Designing a nanobody against an I42 family protease inhibitor

The target, a protease inhibitor I42 family protein from an Ignavibacteriota bacterium: MDDQKLIITNDSDGKTFMINQNNYFIVRLVENPTTGFQWELERIHDNILSLEQETFIQPVDEGMGASGFKEYLFYAKSPGKQYIKFKNWRAWEGEESAIDNFHIIIEVIK

The starting nanobody: QVQLVESGGGLVQAEGSLRLSCLVSGDYGGYGLLGWYRQAPGKQREFVARISGSDDIDYADSVRGRFTISKDNSKKTLYLQMGSLQPEDTAVYYCRLLGFTDYWGQGTQVTVSS

Predicted complex (target, then binder):
């Protein structure tokens, strides 16, 4: 039996989640990299959460150039509250290029 | 692709020690959440220990203080040092790379006789 995974998606913007210490969770955000817009995680302090892995996946039933998912694997290392913010932008065009934002609050409990 | 191969299992008397190894091969990015799980006959597989890419460690309460998880990134090897073994620790032990895709090893048998 696999561990249960919490997957937080675009429809959870602005929500708060409680996660037990030493568990992990995934943030999965829709992204179409062919447009040049990409999600970027704004820097977090790694005393509460750590980003363990980041990847992009393409659904098998969609063709080239279709949207996929940007996924972030987080580990909950210490109790506390962590605000996590992402922006979807073309970094070379600066902050004015942002087309979307996503944020959540993670409360790590013992 | 990622492949996990456990070794070091065997038969040991109660209060004995064993060290399990898990060789991680393939292109896995070098990091991730690594862990040990075990399954005793007729029971569900259970968590034993986990180590994050930043070396944060967690143990199941039943093994805390007796088992030590560690890794050697240069050898791509995860270890479980098991001490003060009891018959209740008898199980197949599995290495796991936790992530978006979970990878499991084939398992190695540990048998603790009284």
């Amino acid at each position: 039996m696999d561990d249960q995974k919490l997957i937080i998606t675009n429809d959870s913007d602005g929500k708060t989640f409680m996660i037990n210490q030493n568990n992990y969770f995934i943030v999965r955000l829709v992204e179409n990299p062919t447009t040049g817009f990409q999600w970027e995680l704004e820097r977090i302090h790694d005393n509460i959460l750590s980003l363990e892995q980041e990847t992009f996946i393409q659904p098998v039933d969609e063709g080239m150039g279709a949207s996929g998912f940007k996924e972030y694997l987080f580990y909950a290392k210490s109790p506390g509250k962590q605000y996590i913010k992402f922006k979807n932008w073309r970094a070379w065009e600066g902050e004015e290029s942002a087309i979307d934002n996503f944020h959540i609050i993670i409360e790590v409990i013992k | 692709q990622v492949q996990l191969v456990e070794s070091g299992g065997g038969l040991v008397q109660a209060e004995g020690s064993l060290r399990l190894s898990c060789l991680v091969s393939g292109d896995y990015g070098g990091y991730g959440l690594l862990g040990w799980y075990r399954q005793a006959p007729g029971k569900q597989r259970e968590f034993v220990a986990r180590i994050s890419g930043s070396d944060d460690i967690d143990y199941a309460d039943s093994v805390r203080g007796r088992f030590t998880i560690s890794k050697d990134n240069s050898k791509k090897t995860l270890y479980l040092q098991m001490g003060s073994l009891q018959p209740e620790d008898t199980a197949v032990y599995y290495c796991r790379l936790l992530g978006f895709t979970d990878y499991w090893g084939q398992g190695t048998q540990v048998t603790v006789s009284s």

The site is mostly beta sheet, where the target's Y24, I26, L73 and Y75 offer nonpolar surface among polar N22 and Q53 and charged E52 and E71. Target loops add D2, D3, K5 and K77. Residues are numbered sequentially along each chain, not by an antibody scheme. Every structure and outcome here is computed rather than measured.

1. Problem: Is binding weaker or stronger with L to F at position 98, in the binder's CDR3? Solution: Neither, by prediction, so the starting design stays. Both side chains rest on target Y24. The larger ring finds no new partner, while binder L33 loses touch with target E52.

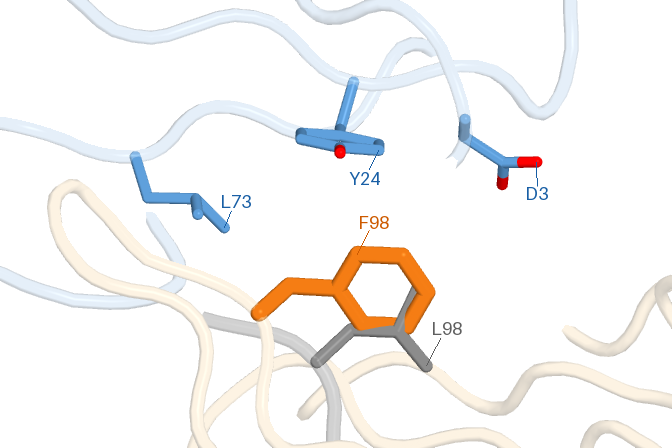
L to F at position 98 near target D3, Y24 and L73, with the old side chain gray, the new one orange and target residues blue. In every panel, a dashed line is a polar contact in that particular model; the discussion ignores those that don't recur across predictions.

2. Problem: With S to L at position 52 in CDR2 and G to I at position 99 in CDR3, would the binder hold more firmly? Solution: No, less firmly, the prediction says. Binder S52 originally lies against target Y75, and the backbone of G99 hydrogen bonds to target K5. The variant cannot be placed reliably, perhaps because one or both spots lack room.

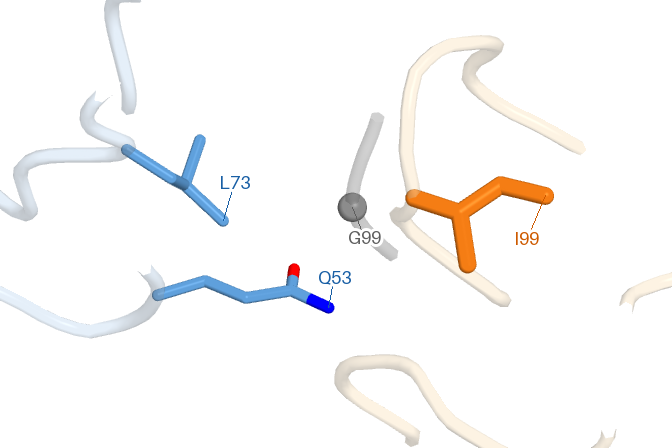
G to I at position 99, beside target Q53 and L73.

3. Problem: Would the variant with G to K at position 32 in CDR1 and D to R at position 102 in CDR3 bind the target better or worse than the best design so far? Solution: Worse, by prediction. The original residues only graze target E52 and K5, respectively, and no dependable complex emerges afterward. An arginine near that lysine could be repelled, though its effect is not isolated.

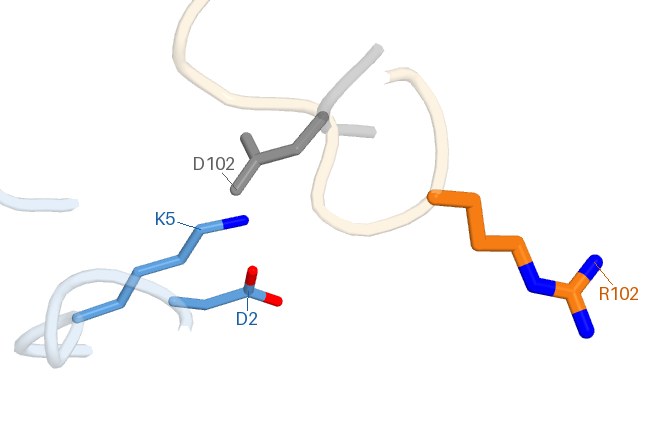
D to R at position 102, overlaid on the earlier pose near target D2 and K5.

4. Problem: Does the hold change with D to G at position 55 and D to F at position 58 in CDR2, plus L to I at position 98 and F to S at position 100 in CDR3? Solution: Yes, the modelled hold improves, making this the best design so far. Binder F100 had covered a patch including target I26, T55 and L73. S100 gives that up, keeps the backbone hydrogen bond to target K5, and adds hydrogen bonds to target Q53 and E71, which may suit this polar edge. Binder F58 leans on target N22 without the aspartate's hydrogen bond, I98 stays on target Y24, and position 55 has no steady partner. No single mutation can take the credit.

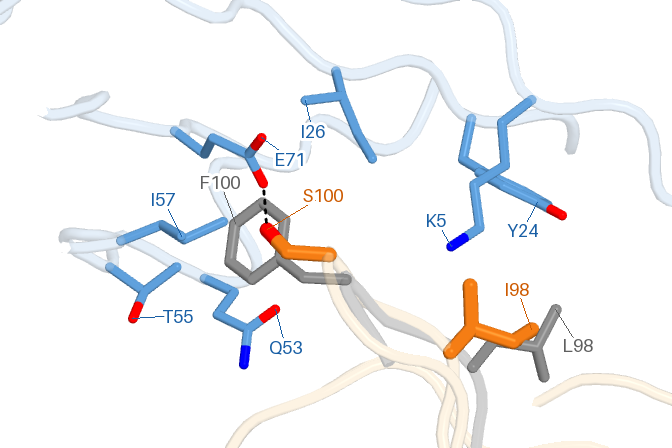
F to S at position 100 and L to I at position 98, with target K5, Y24, Q53 and E71.

5. Problem: Are G to F at position 53, D to F at position 56, F to L at position 58 and G to S at position 99 likely to harm binding? Solution: Yes, severe harm is predicted, with no trustworthy placement. In CDR2, binder position 56 can no longer form its salt bridge to target K77, and the F58 ring on target N22 is gone. Both glycines had made backbone hydrogen bonds, to target E52 and K5, which added side chains might disturb.

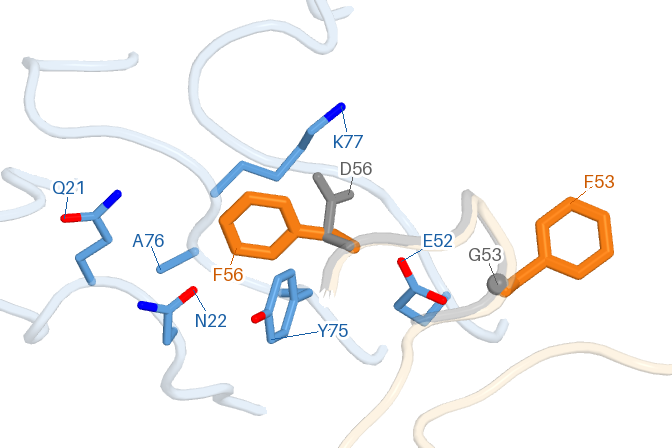
D to F at position 56 and G to F at position 53, overlaid on the earlier pose near target E52, Y75 and K77.

6. Problem: How does S to E at position 52 affect the favorability of binding? Solution: It drops sharply in the prediction, and the binding geometry becomes uncertain. The binder's small serine had nestled against target Y75. Glutamate may crowd that ring or repel the target's own E52. Crowding would also fit the earlier variant with leucine here.

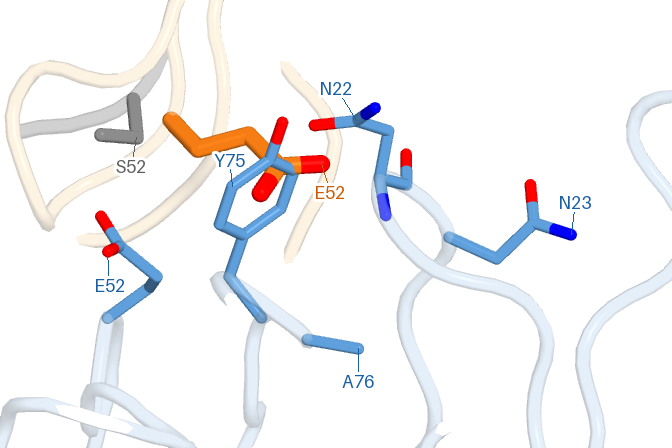
S to E at binder position 52, overlaid on the earlier pose near target N22, E52 and Y75.

7. Problem: Is binding weaker or stronger with R to K at position 96 and I to V at position 98, both in CDR3? Solution: Neither, as modelled, so the pair is not kept. Binder R96 forms a salt bridge with target D3 and a hydrogen bond with target Y24, whereas lysine pairs with target D2. Valine keeps the contact with target Y24 and adds L73. Preserving charge and nonpolar character seems sufficient here.

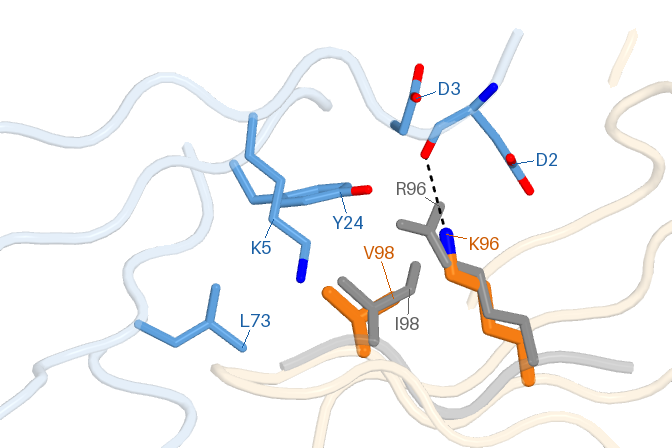
R to K at position 96 and I to V at position 98, with target D2, D3, Y24 and L73.

8. Problem: With G to Y at position 32, R to Q at position 50, S to Q at position 100 and T to D at position 101, would the binder grip more firmly? Solution: No, a far looser grip is expected. Binder R50, in CDR2, had hydrogen bonded to target N22 and N23, and S100 to target K5, Q53 and E71, while the other two only brushed the surface. Disrupting those bonds may matter, but the new complex is too uncertain to tell.

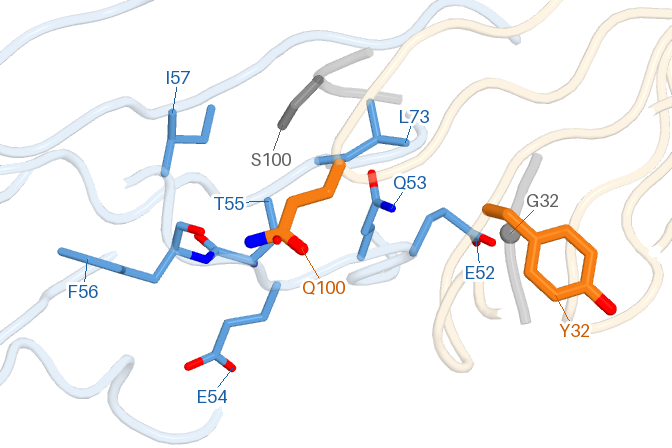
S to Q at position 100 and G to Y at position 32, overlaid on the earlier pose near target E52, Q53 and T55.

9. Problem: Would a variant with G to K at position 32, D to Q at position 56, F to Q at position 58 and G to W at position 99 bind better or worse? Solution: Far worse, by prediction, with no clear docking arrangement. It removes the charge facing target K77 and the ring on target N22. It also puts large side chains where glycines approach target E52 and K5, possibly obstructing the fit.

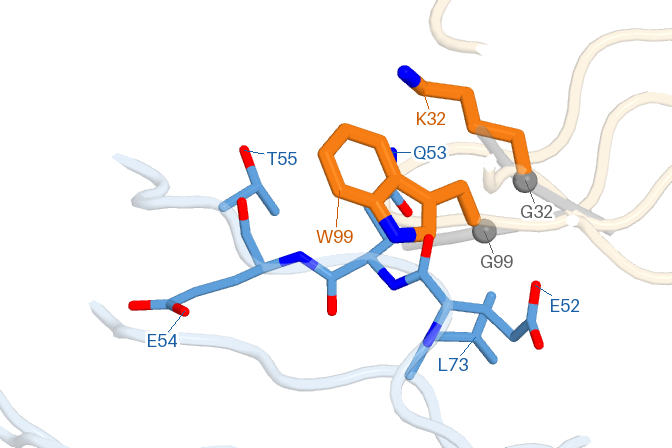
G to W at position 99 and G to K at position 32, overlaid on the earlier pose near target E52, Q53 and L73.

10. Problem: If we swap in G to Y at position 53 and S to Y at position 54, does the binder hold any differently? Solution: Yes, it loses much of its predicted hold, and its placement is unresolved. The backbone of binder G53 had bonded to target E52, with S54 skimming the surface alongside. Two aromatic rings may be too bulky for this part of CDR2.

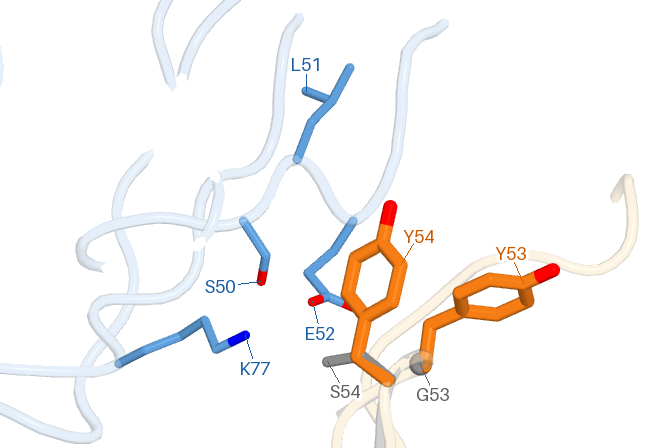
S to Y at position 54 and G to Y at position 53, overlaid on the earlier pose near target S50, E52 and K77.

11. Problem: Are G to D at position 55 and I to L at position 98 likely to be harmful? Solution: Yes, computed binding suffers greatly, and no reliable structure results. Both restore starting residues. Binder G55 has no steady partner, and either side chain at 98 can rest on target Y24, so the contacts do not explain the loss. An effect on loop shape is one possibility.

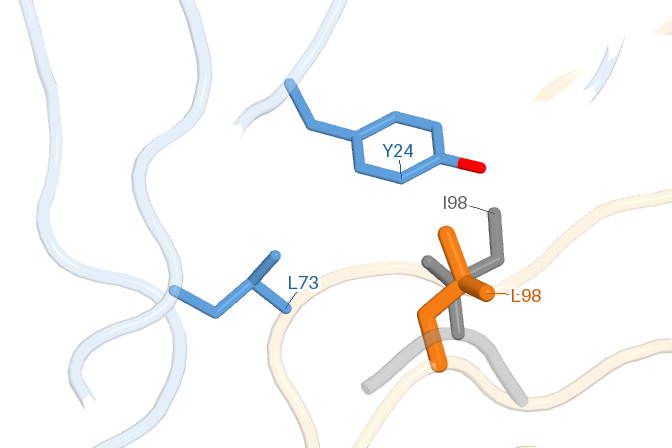
I to L at position 98, overlaid on the earlier pose near target Y24 and L73.

12. Problem: How do R to L at position 50 and S to R at position 100 affect the favorability of binding? Solution: It falls steeply in the prediction, leaving no credible pose. Leucine cannot supply arginine's side-chain hydrogen bonds to target N22 and N23. At binder position 100, arginine might attract target E71 yet be too long for the space serine occupies.

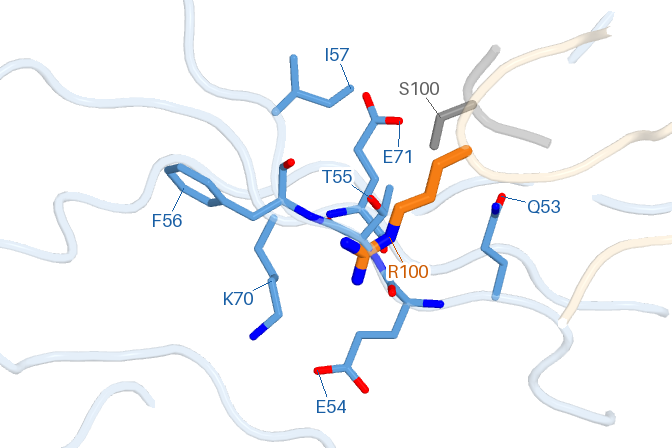
S to R at position 100, overlaid on the earlier pose near target Q53, T55 and E71.

13. Problem: Is binding weaker or stronger with R to H at position 50 and I to T at position 57, both in CDR2? Solution: Stronger, as modelled, and both are carried forward. Binder H50 trades arginine's contacts with target N22, N23 and Y24 for packing and a hydrogen bond with target Y75, plausibly a good match for a compact polar ring. Binder F58 takes over from S52 and D56 in packing around target Y75 and K77. Position 57 has no steady contact, though an indirect contribution remains possible.

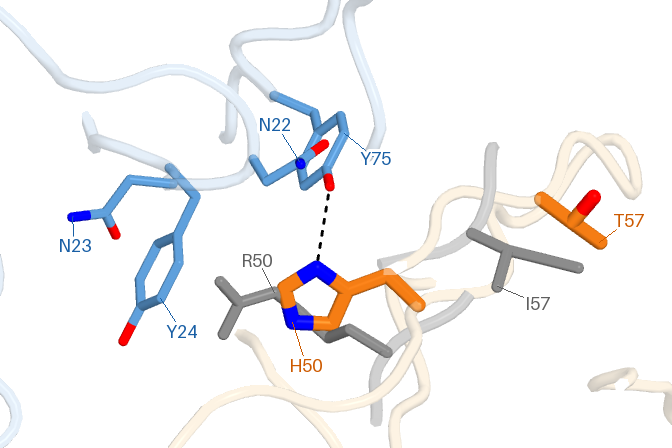
R to H at position 50 and I to T at position 57, with target N22, N23, Y24 and Y75.

14. Problem: With L to T at position 33, G to S at position 53, F to Y at position 58 and Y to H at position 59, would the binder hold more tightly? Solution: No, far less tightly, according to a prediction that cannot settle on a pose. Binder L33 and F58 had both pressed on target Y75, G53 had bonded to target E52, and Y59 had grazed target N22. More polar side chains around the target's tyrosine may be part of the cost.

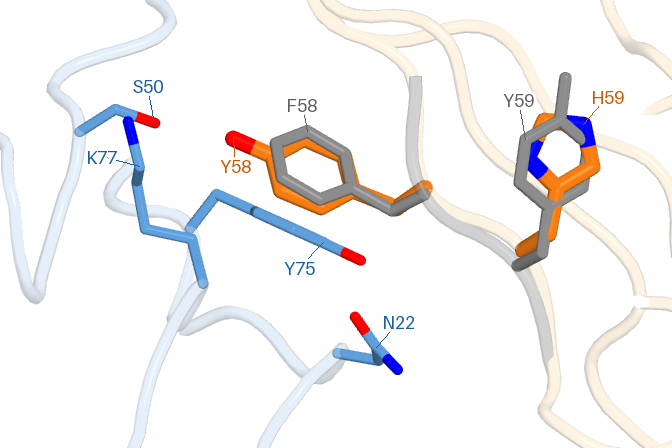
F to Y at position 58 and Y to H at position 59, overlaid on the earlier pose near target N22, Y75 and K77.

15. Problem: Would the variant with L to I at position 33, in CDR1, bind better or worse? Solution: Better, by prediction, and it becomes the best design so far. Leucine lies only against target Y75, while isoleucine also reaches target Y24, E52 and L73. Branching closer to the backbone appears to fit this surface more snugly. Binder S52 and D56 return to target Y75 as F58 leaves it, and H50 gains target Y24.

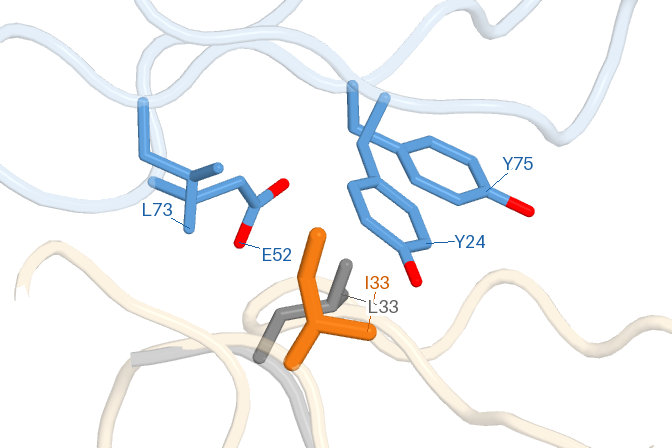
L to I at position 33, with target Y24, E52, L73 and Y75.

16. Problem: Does the hold change with Y to G at position 31 in CDR1 and T to D at position 57 in CDR2? Solution: Yes, the predicted hold improves, and both are kept. Before and after, position 31 only skims target E52 and Q53, and position 57 target N22, so their own contacts do not explain the gain. The effect may be indirect: binder D56 regains its salt bridge to target K77, and binder R96 no longer sits close to the like-charged target K5.

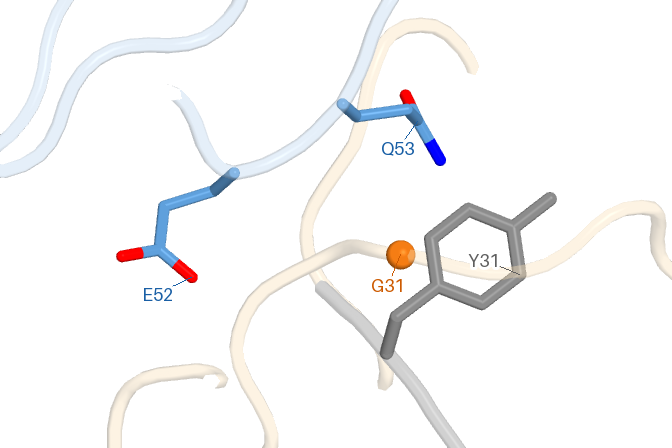
Y to G at position 31, beside target E52 and Q53.

Variant 16 is the best overall, with far better predicted binding than the start and a confidently modelled interface: QVQLVESGGGLVQAEGSLRLSCLVSGDYGGGGILGWYRQAPGKQREFVAHISGSGDDFYADSVRGRFTISKDNSKKTLYLQMGSLQPEDTAVYYCRLIGSTDYWGQGTQVTVSS

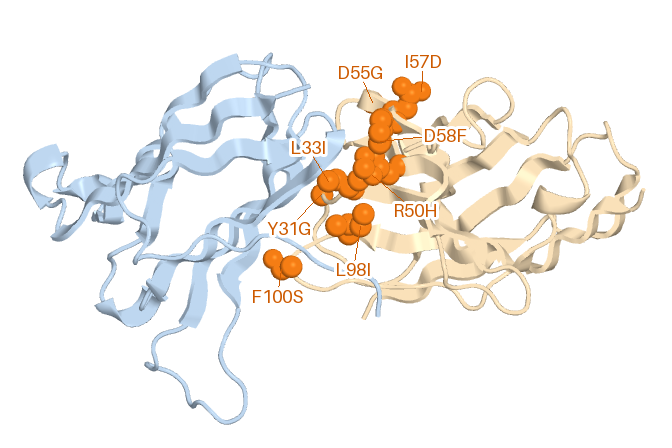
The final complex, with the target pale blue, the binder pale orange and side chains that differ from the start as orange spheres.

The predictions favor a binder that covers target Y24 and Y75 with moderately sized side chains. Isoleucine at 33 has the clearest support, as the only gain from a lone mutation. Beside it, the favored residues are histidine at 50, a small serine at 52 and a nonpolar residue such as isoleucine or valine at 98, with F58 resting on target N22.

Around that center, the favored design pairs opposite charges: binder D56 with target K77, binder R96 with target D3, and binder D102 with target K5. A small polar S100 bonds to target Q53 and E71. Binder glycines 32 and 53 offer their backbones to target E52, and glycine 99 does the same for target K5.

The predictions disfavor glutamate at binder position 52. They also argue against enlarging those glycines, removing the charge at 56, replacing S100 with a long side chain, or restoring D55 and L98 together, although these warnings come from combined mutations whose individual costs are unknown.